Side-chain swaps in a minibinder against Archaeoglobus Translin

The starting design is a helical minibinder of 81 residues that rests its first and third helices against a helical stretch of Translin from Archaeoglobus. All structures here are modelled and every binding effect is a prediction, not a measurement.

Target sequence: MRIEDCRVRLEELERAREELLKLSRELRILASKAIVAIHEDKFELADENIMKGAEIIARLREFQRFPEIFSITLEPMQEFAEAIFFEKAVKGDFDFSMDFEISHSAFITGLADAIGELRRFALSKMISNELEKAEEILGIMERIYSELLSFASFPDKLVPNLRQKLDVARAGIERTKSDLLTAKLYASLDRNR

Starting binder: DDDDEEELADDIDAFLEALIELVEQGDEPRAIREIRRFLRRAQRIEGRGGRRYIRRKLEALRRILAILERRERRERRRRRR

Predicted starting complex, target first:
Amino acid sequence: MRIEDCRVRLEELERAREELLKLSRELRILASKAIVAIHEDKFELADENIMKGAEIIARLREFQRFPEIFSITLEPMQEFAEAIFFEKAVKGDFDFSMDFEISHSAFITGLADAIGELRRFALSKMISNELEKAEEILGIMERIYSELLSFASFPDKLVPNLRQKLDVARAGIERTKSDLLTAKLYASLDRNR
Amino acid sequence: DDDDEEELADDIDAFLEALIELVEQGDEPRAIREIRRFLRRAQRIEGRGGRRYIRRKLEALRRILAILERRERRERRRRRR
Repeated sequence: MRIEDCRVRLEELERAREELLKLSRELRILASKAIVAIHEDKFELADENIMKGAEIIARLREFQRFPEIFSITLEPMQEFAEAIFFEKAVKGDFDFSMDFEISHSAFITGLADAIGELRRFALSKMISNELEKAEEILGIMERIYSELLSFASFPDKLVPNLRQKLDVARAGIERTKSDLLTAKLYASLDRNR
Repeated sequence: DDDDEEELADDIDAFLEALIELVEQGDEPRAIREIRRFLRRAQRIEGRGGRRYIRRKLEALRRILAILERRERRERRRRRR
């Protein structure tokens, strides 16, 4: 290895990094749009953004030959996984799988983050008096939490911030339980007027 | 400690389930007595060290109690008329 070999590689890495950041921004926008669409019950729009995001994932994998910068993709992949799992959960699909590969940590941490979006969705359903749907979503939140709990034993280096994400998820689940039971009690009081 | 707080959270949820049944049966006077009893016991645990979601669960019980007490006062007035 010569000094000039270092210049050639670093210039290549610089160009690759700029492209990787661009693709990562695009993926985050698509994930965010999908999440918003799911909250608005616009599932065709959500699917459209997810399909475009899958195309970005395929392009991101080409950058695996640049291990020095590939970690840039972890948060975008996590956010994209979150959108996919959020939609699956809302649709009642408990097979949390995908047809393509992302970083395993992003898969797991994205699934953990989906619990937060599910809480937001459940609260929206309580406000619109869709208590049976809210209860269904709460059950899904608890199922996801239960499946992820054993992953908290893995080192933080392998699954970044998972324990913290699960603590937040647990608190959200407990608040959602109380909100739902309170809403059911108010409904019972209204019936006995 | 954490185990005590998780037990309290489960206890609050179980208590809310029981309250729903009491209200469904029309036994609101008993619901009022049971909430008062439960809140007295829970106050010993709710200090500054309590988790936020535990405090929120207890606040919901206090709001329900206020609603039930207001309904009881209105019912007593109707019976005297």

Binder residues Leu16, Ile20, Val23, Ile64 and Ile67 cover a hydrophobic strip formed by the target's Leu181, Leu185, Tyr186 and Leu189. Around it, binder Glu24 and Lys57 form salt bridges with target Arg191 and Glu174, while several other charges face their own kind. Every swap is made in the binder, and the parent is the best design so far.

1. How does a mutant with threonine in place of Asp13, glycine in place of Leu16 and methionine in place of Leu19 fare against the starting design? Prediction: It fares far worse. Asp13 and Leu16 lie against target Leu181 in the parent, and Leu19 grazes target Leu185, but the mutant cannot be placed reliably. Glycine is a plausible culprit, since it removes a hydrophobic side chain and tends to loosen helices.

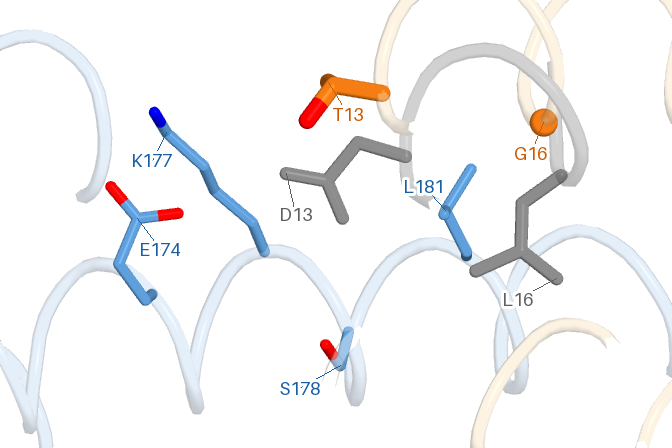
Threonine in place of Asp13 and glycine in place of Leu16 near target Glu174, Ser178 and Leu181, with old side chains gray, new ones orange and target residues blue. Only one of the repeated predictions is pictured each time, with dashes for its possible hydrogen bonds; the discussion ignores those that don't recur across predictions.

2. With leucine in place of Ala9, asparagine in place of Glu24 and leucine in place of Ile64, how does affinity compare with the parent's? Prediction: It is expected to fall far short. In the parent, Ala9 has no lasting contact, Glu24 bonds to target Ser188 and Arg191, and Ile64 meets target Leu185. The mutant has no dependable pose, so contacts cannot single out a cause.

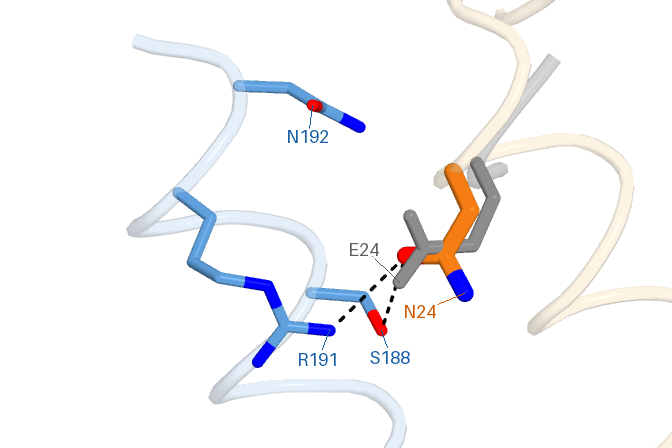
Asparagine in place of Glu24, beside target Ser188, Arg191 and Asn192.

3. Would a mutant with lysine in place of Glu24 and glutamine in place of Arg71 outcompete the parent? Prediction: No, it would plausibly lose, and its placement is uncertain. Lysine brings a positive charge to a position facing target Arg191, which may repel it. Glutamine removes Arg71's like charge near target Arg193, but may also sacrifice its packing against target Leu189.

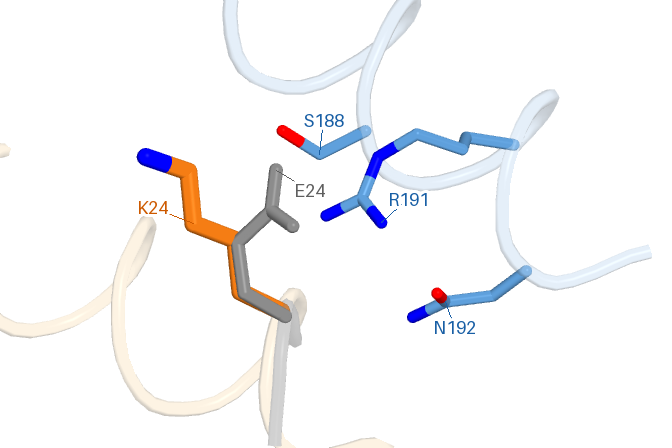
Lysine in place of Glu24, beside target Ser188, Arg191 and Asn192.

4. How does the binder fare with valine in place of Leu16, lysine in place of Tyr53 and glutamine in place of Arg56? Prediction: It fares far worse than the parent, with no settled binding mode. The parent's Leu16 touches target Leu181, while Tyr53 and Arg56 lean on target Arg175. Valine's shorter reach, or a positive lysine where the aromatic ring lay, could outweigh any relief from removing Arg56's charge.

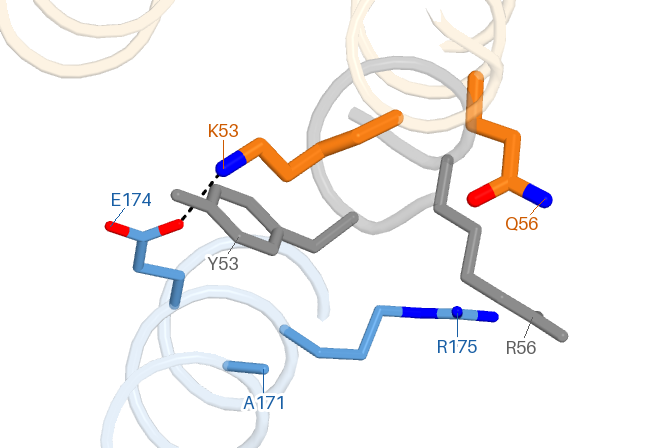
Lysine in place of Tyr53 and glutamine in place of Arg56, near target Ala171, Glu174 and Arg175.

5. What happens to affinity with aspartate in place of Glu17, leucine in place of Glu28 and lysine in place of Arg56? Prediction: Computed affinity falls far below the parent's. Originally Glu17 rests on target Leu181, Glu28 brushes target Leu189 and Arg56 lies along target Arg175. No trustworthy pose emerges to explain the loss, though aspartate is shorter than glutamate and less suited to a helix.

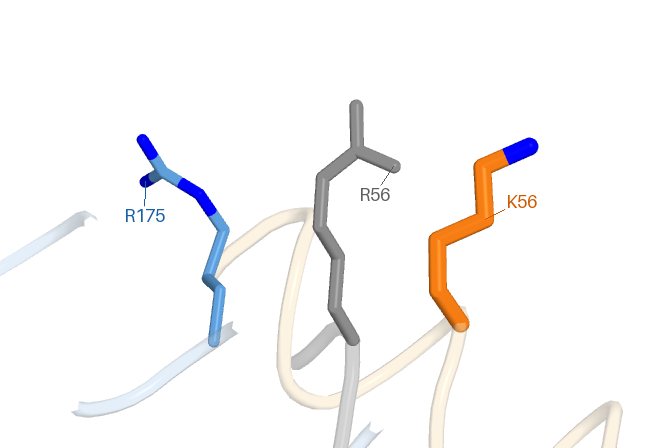
Lysine in place of Arg56, next to target Arg175.

6. Would histidine in place of Arg63 and glutamine in place of Glu75 let the binder outcompete its parent? Prediction: Yes, plausibly, and this mutant becomes the parent. Arg63 only skims target Tyr186, whereas His63 packs against it and forms a hydrogen bond, as a compact polar ring can. Binder Leu19 also settles onto target Leu185, though Lys57 loses a hydrogen bond to target Glu174. Position 75 has no steady contact before or after, so histidine is the likelier contributor, although it is not tested alone.

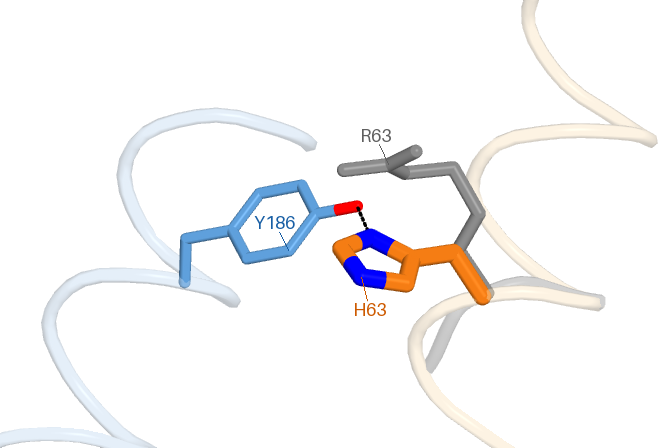
Histidine in place of Arg63, next to target Tyr186.

7. How does a mutant with tryptophan in place of Leu16 and leucine in place of Ile20 fare? Prediction: It fares worse than the parent. Position 16 leaves target Leu181 for Thr182 and Leu185, while position 20 keeps target Leu185 and adds Lys184. Binder Asp13 loses its hold on target Ser178 and Leu181, suggesting that the bulky indole disturbs the seating of the first helix.

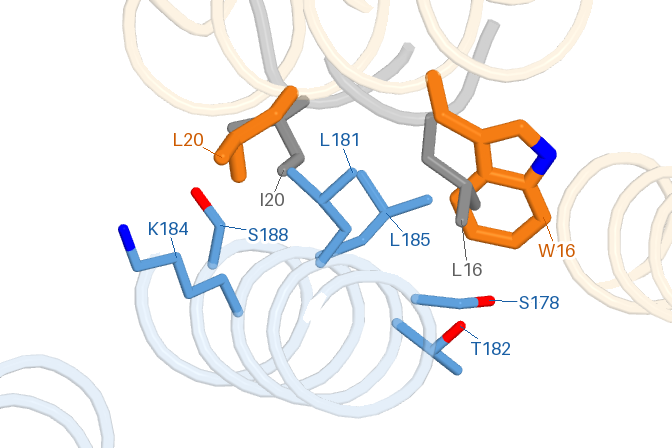
Tryptophan in place of Leu16 and leucine in place of Ile20, near target Leu181, Thr182, Lys184 and Leu185.

8. How does affinity compare with the parent's given aspartate in place of Glu24 and tyrosine in place of Arg71? Prediction: It is modelled as far weaker, with no reliable pose. The parent's Glu24 bonds to target Ser188 and Arg191, and its Arg71 now donates a hydrogen bond to the backbone of target Leu189. A shorter acid and a rigid ring may fit this end poorly, but their effects cannot be separated.

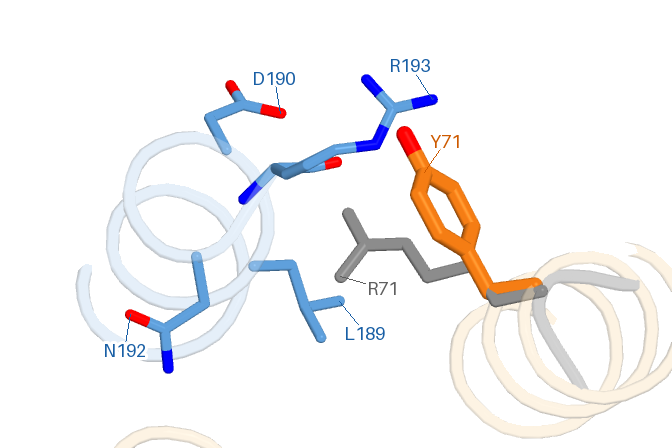
Tyrosine in place of Arg71, near target Leu189, Asn192 and Arg193.

9. Would a mutant with phenylalanine in place of Asp13, phenylalanine in place of Tyr53 and lysine in place of Ala60 beat the parent to the target? Prediction: No, it would probably lose. Phe13 spreads over target Glu174, Lys177, Ser178 and Leu181, Phe53 adds target Ser178, and Lys60 reaches target Thr182. The broader packing does not explain the result. Possible costs are the missing tyrosine hydroxyl and a long, charged side chain in alanine's small space.

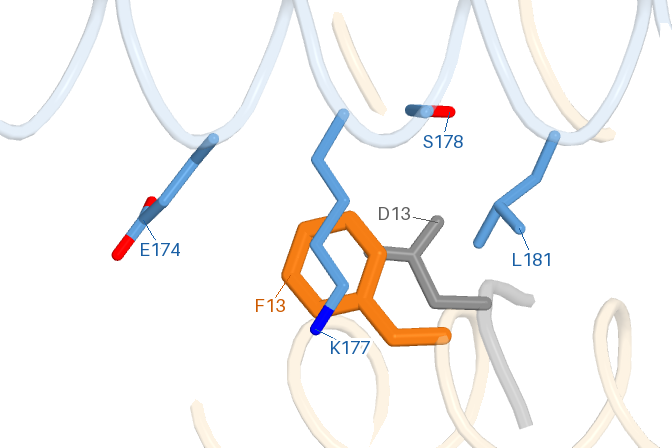
Phenylalanine in place of Asp13, near target Glu174, Lys177, Ser178 and Leu181.

10. How does the binder fare with valine in place of Leu19 and aspartate in place of Glu28? Prediction: It does worse than the parent. Val19 still touches target Leu185, Asp28 gives up a faint contact with target Asn192, and binder Arg71 shifts from target Arg193 to Asn192. These small changes explain little, though both new residues favor helices less than those they replace.

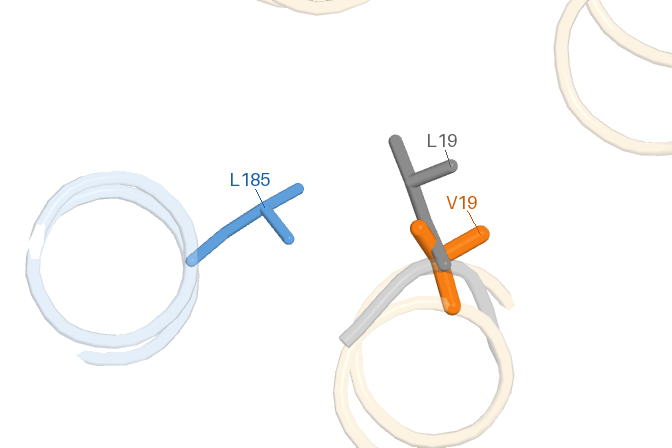
Valine in place of Leu19, next to target Leu185.

11. Where does affinity stand with aspartate in place of Glu17 and leucine in place of Ala60? Prediction: It is expected to fall well short of the parent's, a large loss that leaves the pose unresolved. The parent's Glu17 lies against target Leu181, and Ala60 just reaches target Thr182 and Tyr186. Shortening the former may cost packing, while enlarging the latter may crowd the interface.

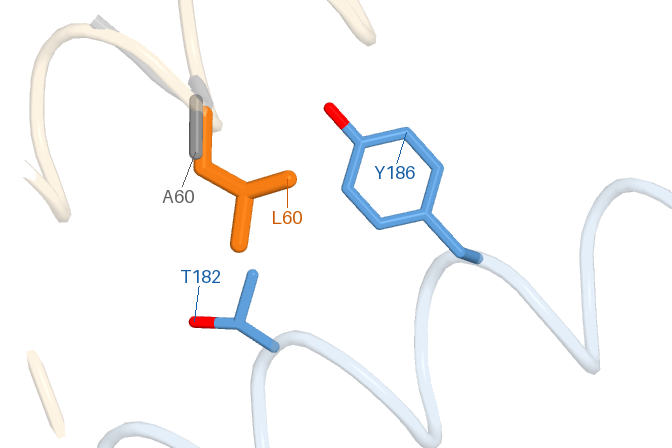
Leucine in place of Ala60, near target Thr182 and Tyr186.

12. Would a mutant with arginine in place of Asp2, leucine in place of Ala9 and glutamine in place of Lys57 outcompete the parent? Prediction: Yes, it plausibly would, and all its swaps carry forward. Lys57 rests against target Ser178, whereas Gln57 hydrogen-bonds to target Thr182, a natural pairing of amide and hydroxyl. Positions 2 and 9 make no steady contact in this model, so the new bond is an attractive but unproven explanation.

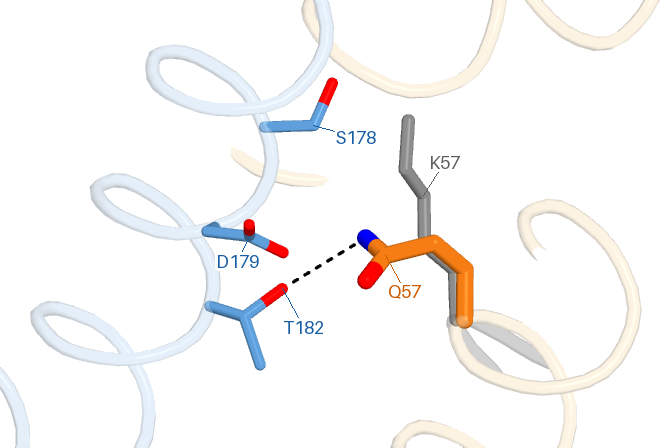
Glutamine in place of Lys57, near target Ser178, Asp179 and Thr182.

13. How does a mutant with leucine in place of Glu24 and alanine in place of Ile35 fare? Prediction: It fares better and becomes the parent. Leu24 packs against target Ser188, giving up glutamate's hydrogen bond there and its salt bridge to target Arg191. Position 35 stays off the interface. Farther away, binder Glu5 and Glu6 gain salt bridges to target Arg175 and Arg170, so the benefit may come from a shift in seating caused by either swap.

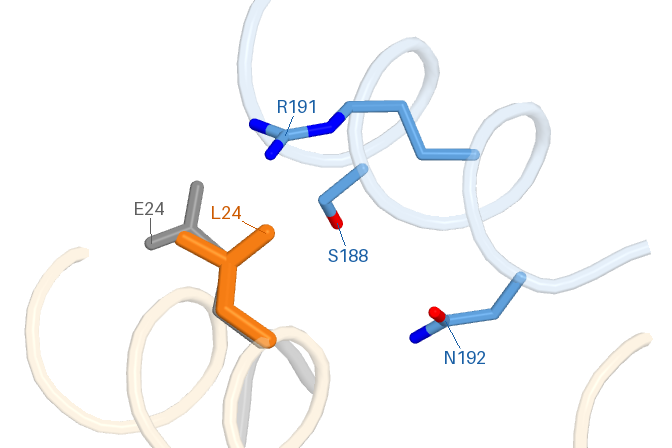
Leucine in place of Glu24, beside target Ser188, Arg191 and Asn192.

14. With glutamine in place of Leu16 and alanine in place of Glu17, how does affinity compare with the parent's? Prediction: Modelled affinity falls far short, and no convincing pose remains. Both original side chains cover target Leu181. Making one polar and trimming the other probably leaves that hydrophobic residue without a suitable partner.

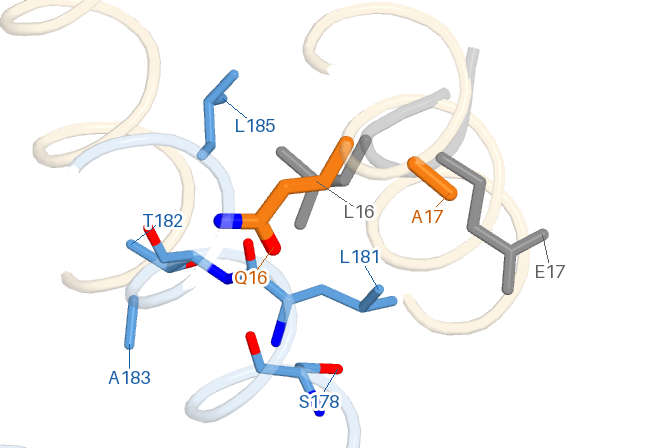
Glutamine in place of Leu16 and alanine in place of Glu17, near target Ser178, Leu181 and Leu185.

15. Would threonine in place of Asp13 and isoleucine in place of Phe15 let the binder outcompete its parent? Prediction: Plausibly not; they look evenly matched, and the parent stays. Thr13 loses the hydrogen bond to target Ser178 but keeps Leu181 and adds Lys177, while position 15 makes no lasting contact. Binder Gln57 picks up a hydrogen bond to target Ser178, which may compensate.

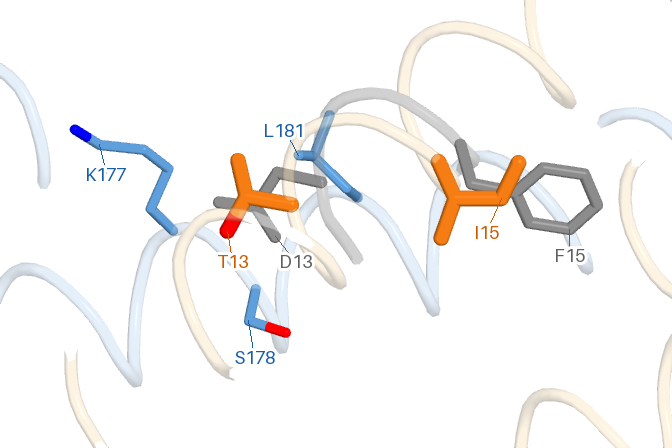
Threonine in place of Asp13 and isoleucine in place of Phe15, with target Lys177, Ser178 and Leu181.

16. How does the binder fare with glutamate in place of Leu24 and leucine in place of Ile67? Prediction: It fares about as well as the parent, which is kept. Glu24 restores the bonds to target Ser188 and Arg191, and position 67 moves from target Leu189 to Tyr186. Either polar bonding and nonpolar packing serve similarly at position 24, or the two swaps offset each other.

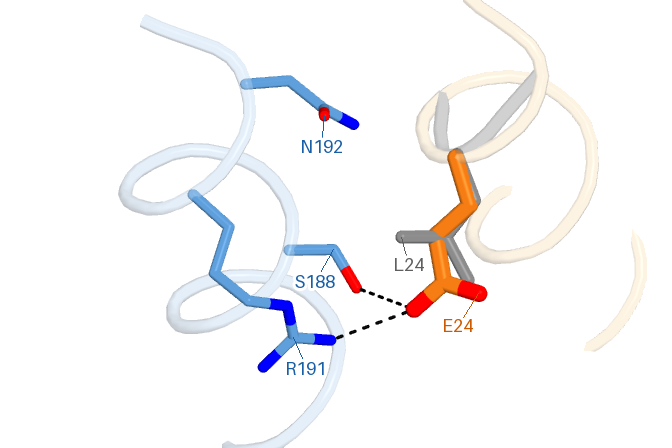
Glutamate in place of Leu24, beside target Ser188, Arg191 and Asn192.

The best design overall is mutant 13, which has a confidently modelled interface and is predicted to bind far better than the start. It carries Arg2, Leu9, Leu24, Ala35, Gln57, His63 and Gln75.

Final binder: DRDDEEELLDDIDAFLEALIELVLQGDEPRAIREARRFLRRAQRIEGRGGRRYIRRQLEALRHILAILERRERRQRRRRRR

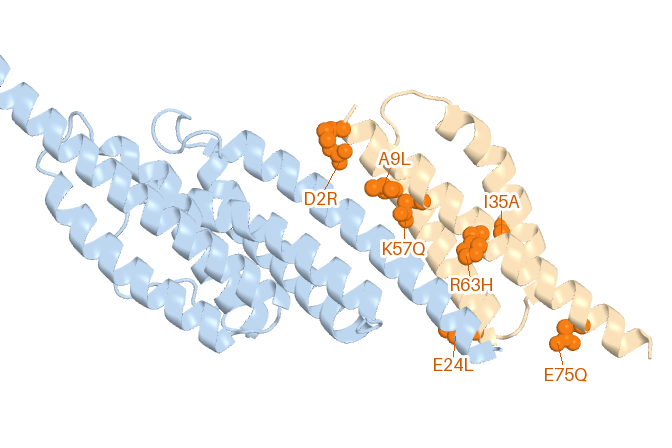
The final complex, with the target pale blue, the binder pale orange and side chains that differ from the start as orange spheres.

The predictions favor a binder that covers the target's Leu181, Leu185, Tyr186 and Leu189 with aliphatic side chains, here Leu16, Leu19, Ile20, Val23, Ile64, Ile67 and Leu68, helped by Glu17. Around that core they favor hydrogen bonds: Tyr53 to target Arg175 and Asp179, Gln57 to target Thr182, His63 to target Tyr186, and Arg71 to the target backbone at Leu189 and Asn192. Near the binder's amino terminus, Glu5 and Glu6 pair with target arginines, and in the final model Leu9 lies against target Glu174 and Arg175.

There appears to be room for aspartate or threonine at binder position 13, leucine or glutamate at 24, and isoleucine or leucine at 67. The predictions discourage making Leu16 smaller, bulkier or polar, shortening Glu17, enlarging Ala60, replacing Leu19, Tyr53, Arg56 or Arg71, and putting lysine, asparagine or aspartate at 24. Because every mutant combines swaps, each of these preferences is an inference.